Interface lessons from a computed minibinder series against a DUF1292 domain-containing protein

The target is a DUF1292 domain-containing protein from Eubacteriales, and the binder is a 69-residue minibinder.

Target sequence: MSYKILYEDNTEIAEYEAVNKGYRNDVIVIIDNRKYKLYITDMIRLHQDFDSEIDDYGIYQNEPNTIIVKEVSKHEIDKTINYLIKEGFFDKLGCSV

Starting binder sequence: MVVEEPGFVIRVENGILRIGPAEDVPEDERVIRNIVMVVEEEEIDEVVRRLTEMIRDFLERYREARRRQ

Folding the sequences together gives this model.
């Protein structure tokens, strides 16, 4: 099994902004030939989005592939994705026994 | 820990917290339907408490809206 984590904007500025915003949506995990586009959020930003959407629409619907991290930095994102891959998380998504 | 309500669950398994529909079968292997967080064992209670607060805040706002009708 091989995997890659791609950041479409791989600059230090993009990471600084993502950490401050608590959100980033340009992370792609490639496992063998399968690609997963991830929506990365910290808990503070998730809470803000939850409140805002409920105020505006009366309901909250998460973006597909929403993953909560402690901080929206490459370090925390890489650590989280590596753990999920090691536990076989992505393998189980497409498998029905 | 599992909080059971129709069509919604919060569960933790092998350090992975999932929030989403009670049915957990993905339609597409490239789409994660639950909101997911990797949690350490000592963090589980705090993370679940914070998620519960978000839901409780929604319910209070809903009750306020109903009273004003």
């Amino acid at each position: 099994m091989s995997y890659k984590i791609l950041y479409e904007d791989n600059t230090e500025i993009a990471e600084y902004e993502a950490v401050n915003k608590g959100y980033r949506n340009d992370v792609i995990v490639i496992i063998d030939n399968r690609k997963y586009k991830l929506y990365i959020t910290d808990m503070i930003r998730l809470h803000q989005d939850f409140d805002s959407e409920i105020d505006d629409y009366g309901i909250y619907q998460n973006e597909p592939n929403t993953i909560i991290v402690k901080e929206v930095s490459k370090h925390e994102i890489d650590k989280t994705i590596n753990y999920l891959i090691k536990e076989g998380f992505f393998d189980k998504l497409g498998c029905s026994v | 820990m599992v909080v059971e309500e129709p069509g919604f669950v919060i569960r933790v398994e092998n350090g992975i917290l999932r929030i989403g529909p009670a049915e957990d079968v993905p339609e597409d292997e490239r789409v994660i339907r639950n909101i997911v967080m990797v949690v350490e064992e000592e963090e589980i209670d705090e993370v679940v408490r914070r998620l519960t607060e978000m839901i409780r805040d929604f319910l209070e706002r809903y009750r306020e809206a109903r009273r004003r009708q």

Every structure and every outcome below was computed; nobody has measured binding for any of these designs, so read the labels as predictions.

The site on the target has three parts. One helix offers M43, L46, H47, F50, D51 and I54, a mostly greasy face with an acid in it. A strand, T66 to I68, has an exposed edge, with the loop residues N62 to N65 just before it and K70 just after. A second helical region adds T80, Y83, L84, E87 and F89. In the starting model, the binder's long helix lies on the first helix through L51, M54, F58 and R61. Its fourth strand pairs with the target strand through backbone H-bonds from V36 to T66 and I68, while V36 and V38 also reach L84. The binder's E40 and E43 form salt bridges with the target's K70. Each mutant below is compared with the template, meaning the best design up to that point.

The first mutant was R30K + V38E + R50Q. The trio was predicted to weaken binding greatly, so the template stayed as it was. In the template, V38 sat on the fourth strand against the target's T80, Y83 and L84, R30 used its loop backbone to bond N65, and R50 only grazed M43. The mutant's model gave no reliable placement for the binder. A likely contributor is V38E, which puts a charge where the template had a greasy contact.

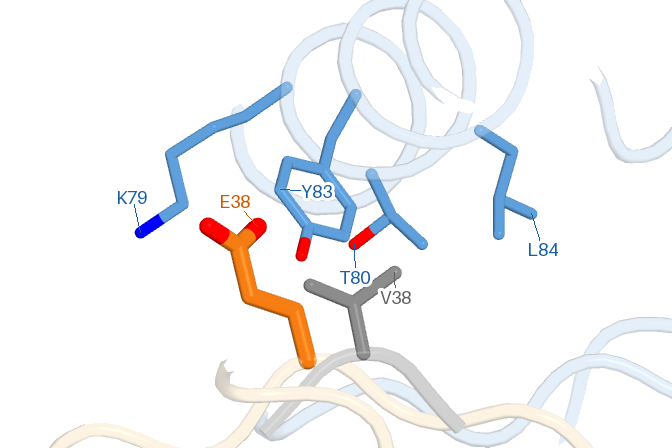
Close-up of V38E with the old side chain in gray, the new one in orange and the target's K79, T80, Y83 and L84 in blue. In every panel, a dashed line is a polar contact in that particular model; the text counts only contacts that most of the models share.

Next came I32V + I35L + L51K. This mutant was predicted to strengthen binding, and it became the template, so V32, L35 and K51 were carried forward. The model shifted as a whole. The loop residue at 32 lost its backbone bonds to N65 and its packing on F89, F90 and L93. On the fourth strand, L35 kept N62 and T66 and swapped I68 for L46. On the helix, K51 still lay along M43, as L51 had. More contacts were lost than gained, so the contacts don't explain the gain, and no single substitution can claim it.

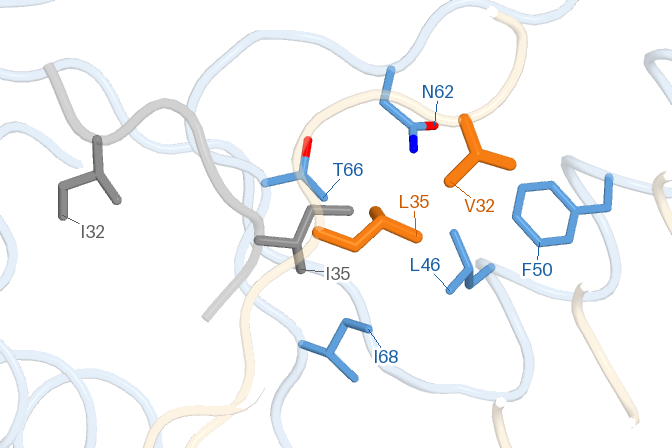
Close-up of I32V and I35L, with the old binder laid onto the new pose, near the target's L46, F50, N62, T66 and I68.

Then R18H + V36P + Y62F was tried on that template. The predicted effect was strongly negative, and nothing was kept. V36 had held the backbone pairing with T66 and I68 and touched F89; R18, on the neighboring third strand, also lay on F89; Y62, near the helix end, covered G58 and I59. None of these contacts could be confirmed afterwards. Proline cannot support the full backbone bonding of a strand, which probably hurt at position 36.

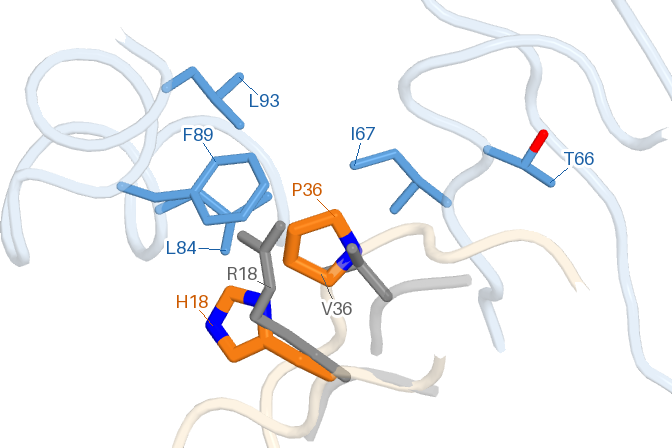
Close-up of V36P and R18H, with the variant laid onto the earlier design's pose, near the target's T66, I67, L84, F89 and L93.

The following mutant carried E13R + N14Q + R61K. It was predicted to be severely harmful, and the template was unchanged. R61, on the helix, had bridged the acid D51 and packed on I54. N14 had bonded Y83 through its backbone, and E13 had no lasting contact. The new model left the binder's position uncertain. Lysine keeps the positive charge at 61, so the old contacts give no clear reason for so large a loss.

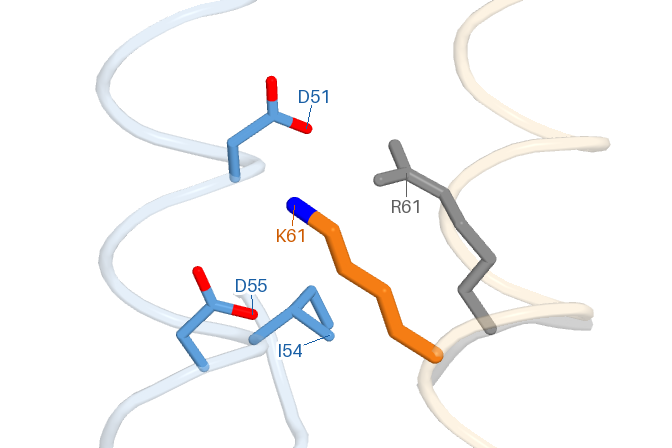
Close-up of R61K near the target's D51, I54 and D55.

R18Q + R33I + K51F was the next combination. Binding was predicted to be much weaker, and the template was retained. R18 had packed on F89, the loop residue R33 had just brushed Q61 and N62, and K51 had lain on M43. The mutant's interface could not be modelled with confidence. A greasy ring facing a methionine is not an obvious clash of chemistry, so the contacts leave this result unexplained.

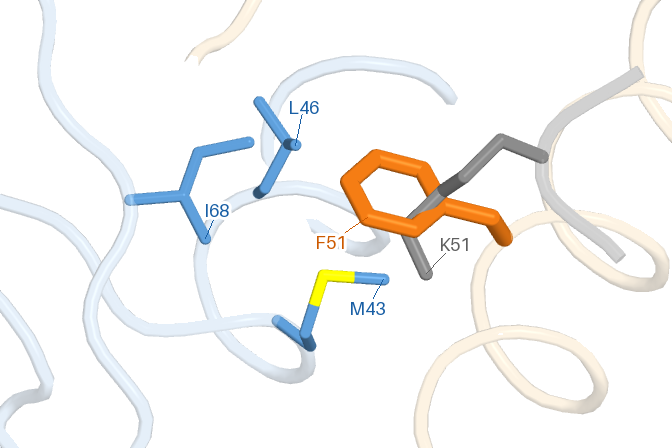
Close-up of K51F near the target's M43, L46 and I68.

After that came R33Y + V36M + I55V. This one too was predicted to be very harmful, and it was dropped. V36 was the strand residue paired with T66 and I68 and resting on F89, and I55 packed on F50 from the helix. With the substitutions in place, the model no longer settled on a firm arrangement. One possible reason is size: the side chain at 36 became longer and the one at 55 smaller, both at packed positions.

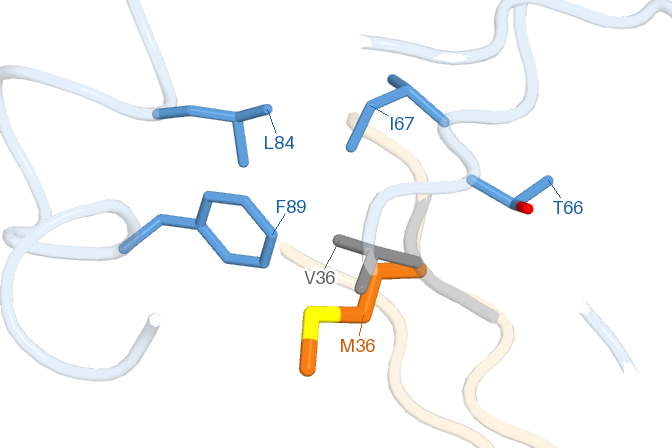
Close-up of V36M near the target's T66, I67, L84 and F89.

The mutant R33A + L35N + K51E followed. A large loss of binding was predicted, leaving the template in place. L35 had packed on L46, N62 and T66, K51 on M43, and R33 had touched its loop neighbors only lightly. The replacements had no dependable contacts to compare. Asparagine is polar and smaller than leucine, so it was probably a poor partner for L46, though K51E changed a charge at the same time.

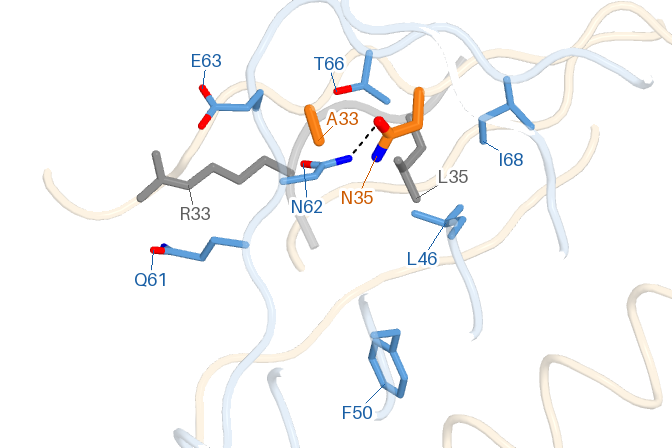
Close-up of L35N and R33A near the target's L46, F50, Q61, N62, E63, T66 and I68.

Another mutant combined N14D + V38P + Q69R. The predicted effect was negative and large, so none of it was adopted. V38 had packed on Y83 and L84, N14 had its backbone bond to Y83, and Q69, at the chain's end, had scarcely met Y57. The binder could not be placed reliably in the new model. V38P is the likeliest problem, since proline tends to disrupt a strand.

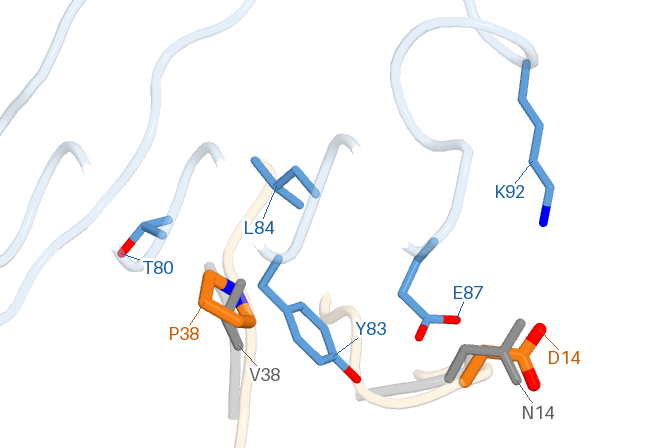
Close-up of V38P and N14D, with the variant laid onto the earlier design's pose, near the target's T80, Y83, L84, E87 and K92.

L35F + V36Q + I55W altered three packed positions at once. It was predicted to weaken binding severely, and the template stood. The old side chains had covered L46, N62 and T66 from position 35, F89 from 36 and F50 from 55. No trustworthy interface came back. Glutamine at 36 sets a polar group against the ring of F89, which may have contributed, but the two larger aromatic side chains could equally be to blame.

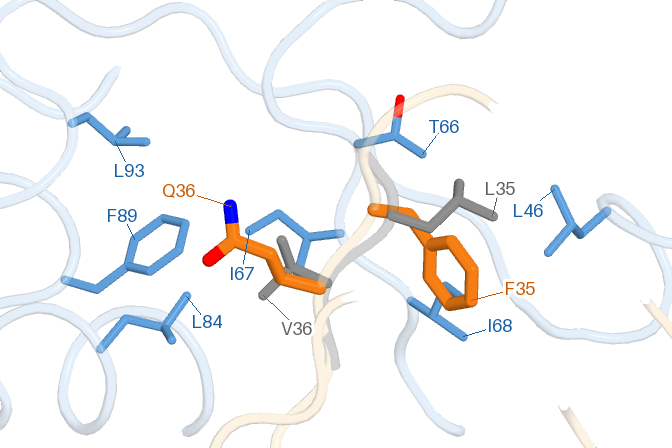
Close-up of V36Q and L35F, with the variant laid onto the earlier design's pose, near the target's L46, T66, I67, I68, L84, F89 and L93.

In E13T + R33Y + R61F, the helix arginine was replaced by an aromatic residue. The mutant was predicted to be highly detrimental and was not kept. R61 had both bridged D51 and packed on I54, whereas E13 and R33 had contributed little direct contact. The mutant's model was too uncertain to show what replaced them. Phenylalanine has no charge to offer D51, a plausible part of the loss.

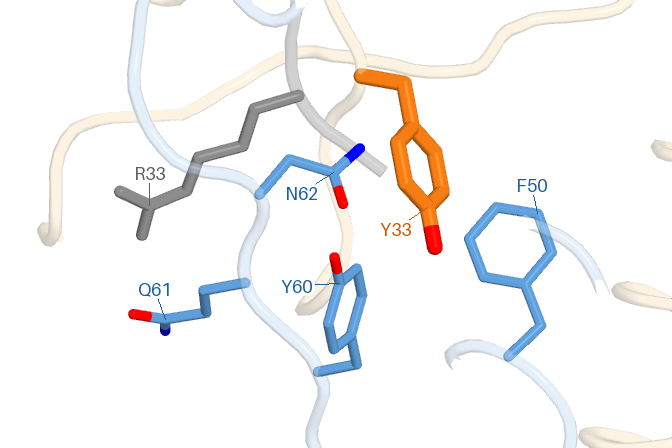
Close-up of R33Y, with the variant laid onto the earlier design's pose, near the target's F50, Y60, Q61 and N62.

E29V + N34G + V38I came next. Despite the modest look of V38I, the set was predicted to weaken binding by a wide margin, and the template did not change. V38 had packed on Y83 and L84, N34 had lightly met E63 and T66, and E29 had no steady partner. Confidence in the docked arrangement was lost. Glycine in a strand adds flexibility, which may have mattered at 34.

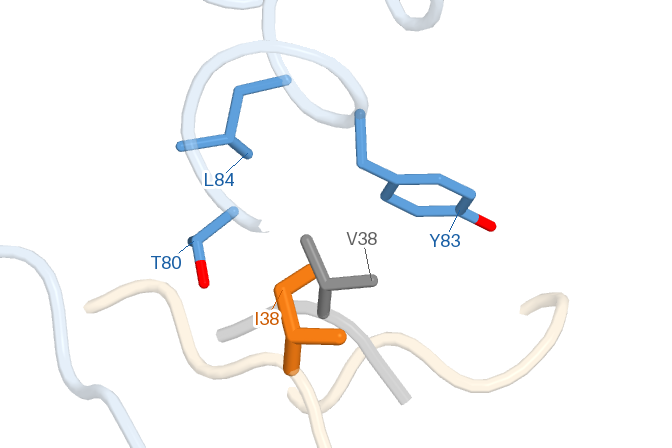
Close-up of V38I near the target's T80, Y83 and L84.

The next mutant was N14D + G15L + R18V. Its predicted effect was strongly negative, and the template carried on. N14 and G15 sit in the loop near Y83, the first bonding it by backbone and the second just grazing it, and R18 packed on F89. The new contacts could not be read with confidence. Glycine allows backbone shapes that leucine does not, so G15L may have disturbed the loop.

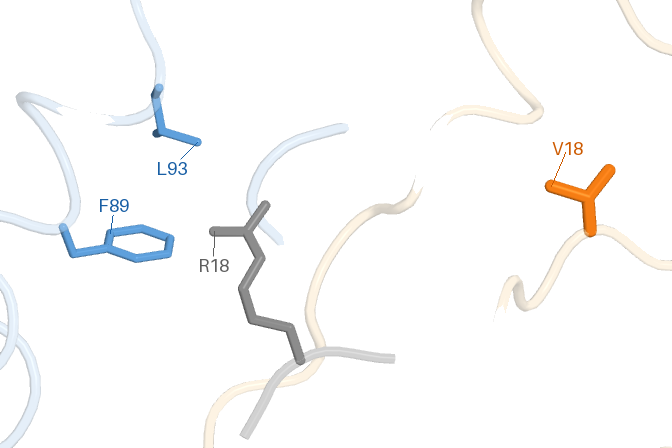
Close-up of R18V, with the variant laid onto the earlier design's pose, near the target's F89 and L93.

Proline returned to the fourth strand in R30Q + V36P + R66L. Once more the prediction was a large loss, and the substitutions were discarded. V36 still carried the pairing with T66 and I68, while R30 and R66 had only slight contact, with Q61 and G58. The mutant yielded no firm model. The limited backbone bonding of proline again fits the result, although V36P was never tested alone.

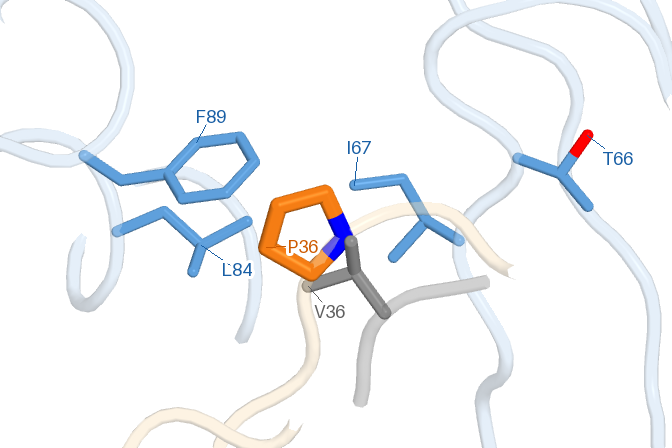
Close-up of V36P, with the variant laid onto the earlier design's pose, near the target's T66, I67, L84 and F89.

R18K + M37F + R61M was then tried. It was predicted to be very harmful, and the template was left alone. R18 had packed on F89, M37 on I68 from the fourth strand, and R61 had bridged D51 while touching I54. What the new side chains did remained unclear. Methionine is uncharged and cannot keep the salt bridge to D51, a reasonable partial explanation.

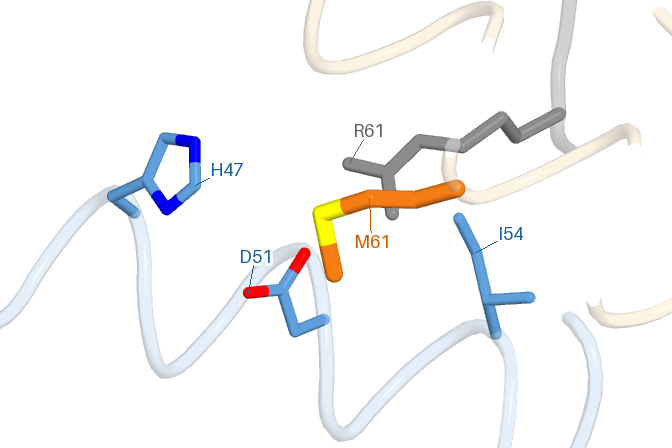
Close-up of R61M, with the variant laid onto the earlier design's pose, near the target's H47, D51 and I54.

The helix then received R50E + K51L + Y62R. This mutant was predicted to be greatly helpful and became the new template, now carrying E50, L51 and R62. E50 gained packing on M43, L51 kept the contact K51 had made there, and M54 moved from M43 to L46. Y62 gave up G58 and I59, and R62 barely reached I54. Restoring leucine at 51 puts a greasy side chain against M43, which may have helped, but the three changes were not separated.

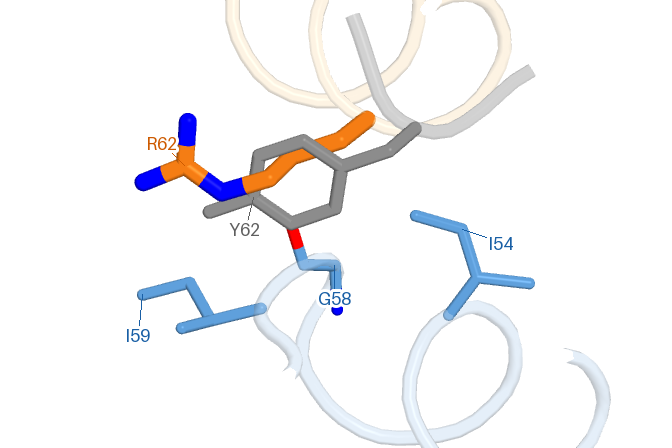
Close-up of Y62R near the target's I54, G58 and I59.

On this template, N14Y + N34Y + F58L was predicted to weaken binding greatly, so the template held. Here the new contacts could be read. Y14 kept the backbone bond to Y83. N34 had used its side chain to bond the backbone of P64 and had packed on P64; Y34 packed on E63 instead. F58 had covered F50 and I54, and L58 kept only I54. The lost H-bond at 34 is a sensible suspect, alongside the smaller side chain at 58.

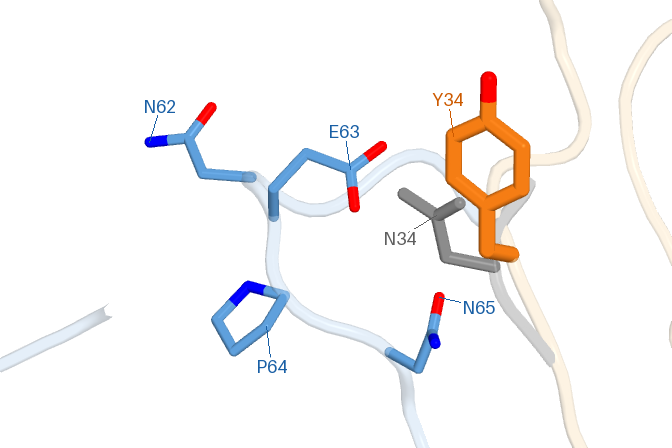
Close-up of N34Y near the target's N62, E63, P64 and N65.

R33F + L35A + F58L was predicted to be harmful, plainly though less drastically, and was not adopted. F33 gained packing on F50, and A35 touched T66 and I68 where L35 had touched T66. L58 this time kept F50 but lost I54. Two packed side chains had become smaller, which probably cost more than the new contact at 33 returned.

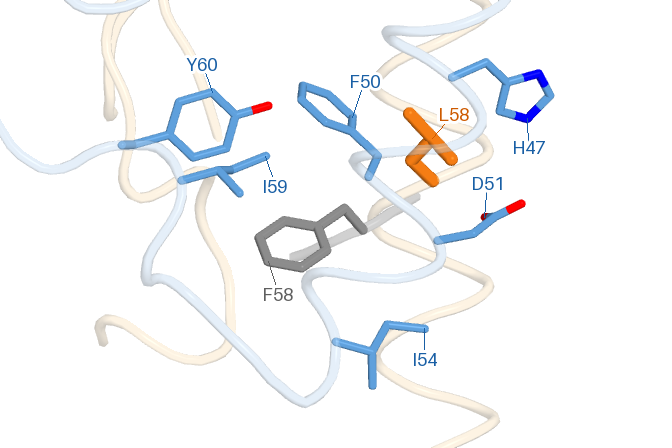
Close-up of F58L near the target's H47, F50, D51, I54, I59 and Y60.

The last mutant was E43D + L51I + R66F. It was predicted to weaken binding greatly, and the template survived. Yet D43 kept the salt bridge with K70, I51 still packed on M43, and position 66 had no steady contact before or after. The pose shifted, but the listed contacts do not say why that should be so costly.

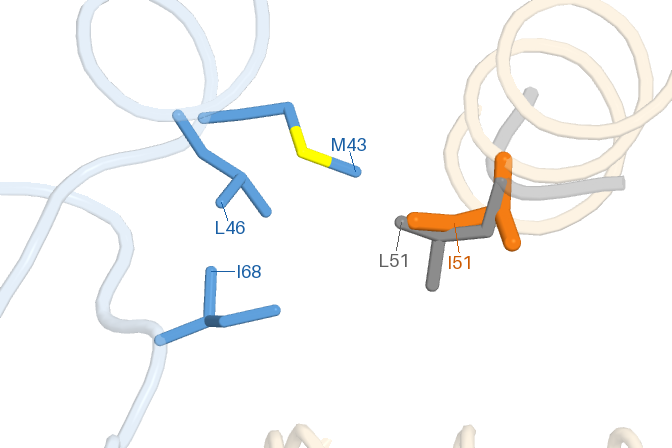
Close-up of L51I near the target's M43, L46 and I68.

The overall best was therefore the R50E + K51L + Y62R mutant. Relative to the start it carries I32V + I35L + R50E + Y62R, with position 51 back at leucine, and it was predicted to bind far better.

Final binder sequence: MVVEEPGFVIRVENGILRIGPAEDVPEDERVVRNLVMVVEEEEIDEVVRELTEMIRDFLERRREARRRQ

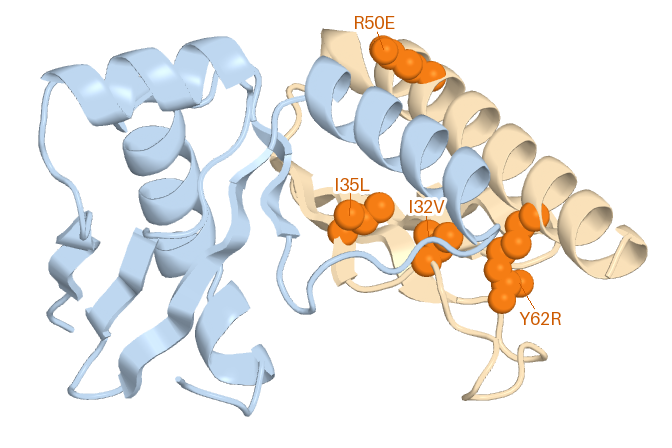
The whole final complex, with the target in pale blue, the binder in pale orange and the side chains that differ from the start as orange spheres.

What the predictions favor is a binder that meets this target in three places. Along the target's edge strand, they favor small, branched, greasy residues at V36 and V38: V36 pairs with T66 and I68 and rests on F89, and V38 covers T80, Y83 and L84. Proline, a polar or charged residue, and even methionine or isoleucine all appeared there in losing mutants, always in company. Beside them, L35 suits a medium-sized greasy side chain, and N34 is worth keeping for its side-chain bond to P64.

Against the target's first helix, they favor leucine at 51 on M43, M54 on L46, H47 and F50, I55 on F50, and an aromatic at 58 over F50 and I54; both mutants with F58L lost. Position 61 wants arginine, which bridges D51 and packs on I54; lysine, phenylalanine and methionine all came with large losses. An acid at 43 answers K70, and glutamate was the safer choice.

At the remaining edge, R18 on F89 was never replaced successfully, and N14 bonds Y83 through its backbone, so its side chain matters less directly. Avoid proline in the fourth strand, polar groups against the greasy patches, and acids near D51. The final binder's own D57 sits close to D51 with the same charge, an untested place to look next. Since nearly every substitution arrived with two others, treat these as preferences to test one at a time.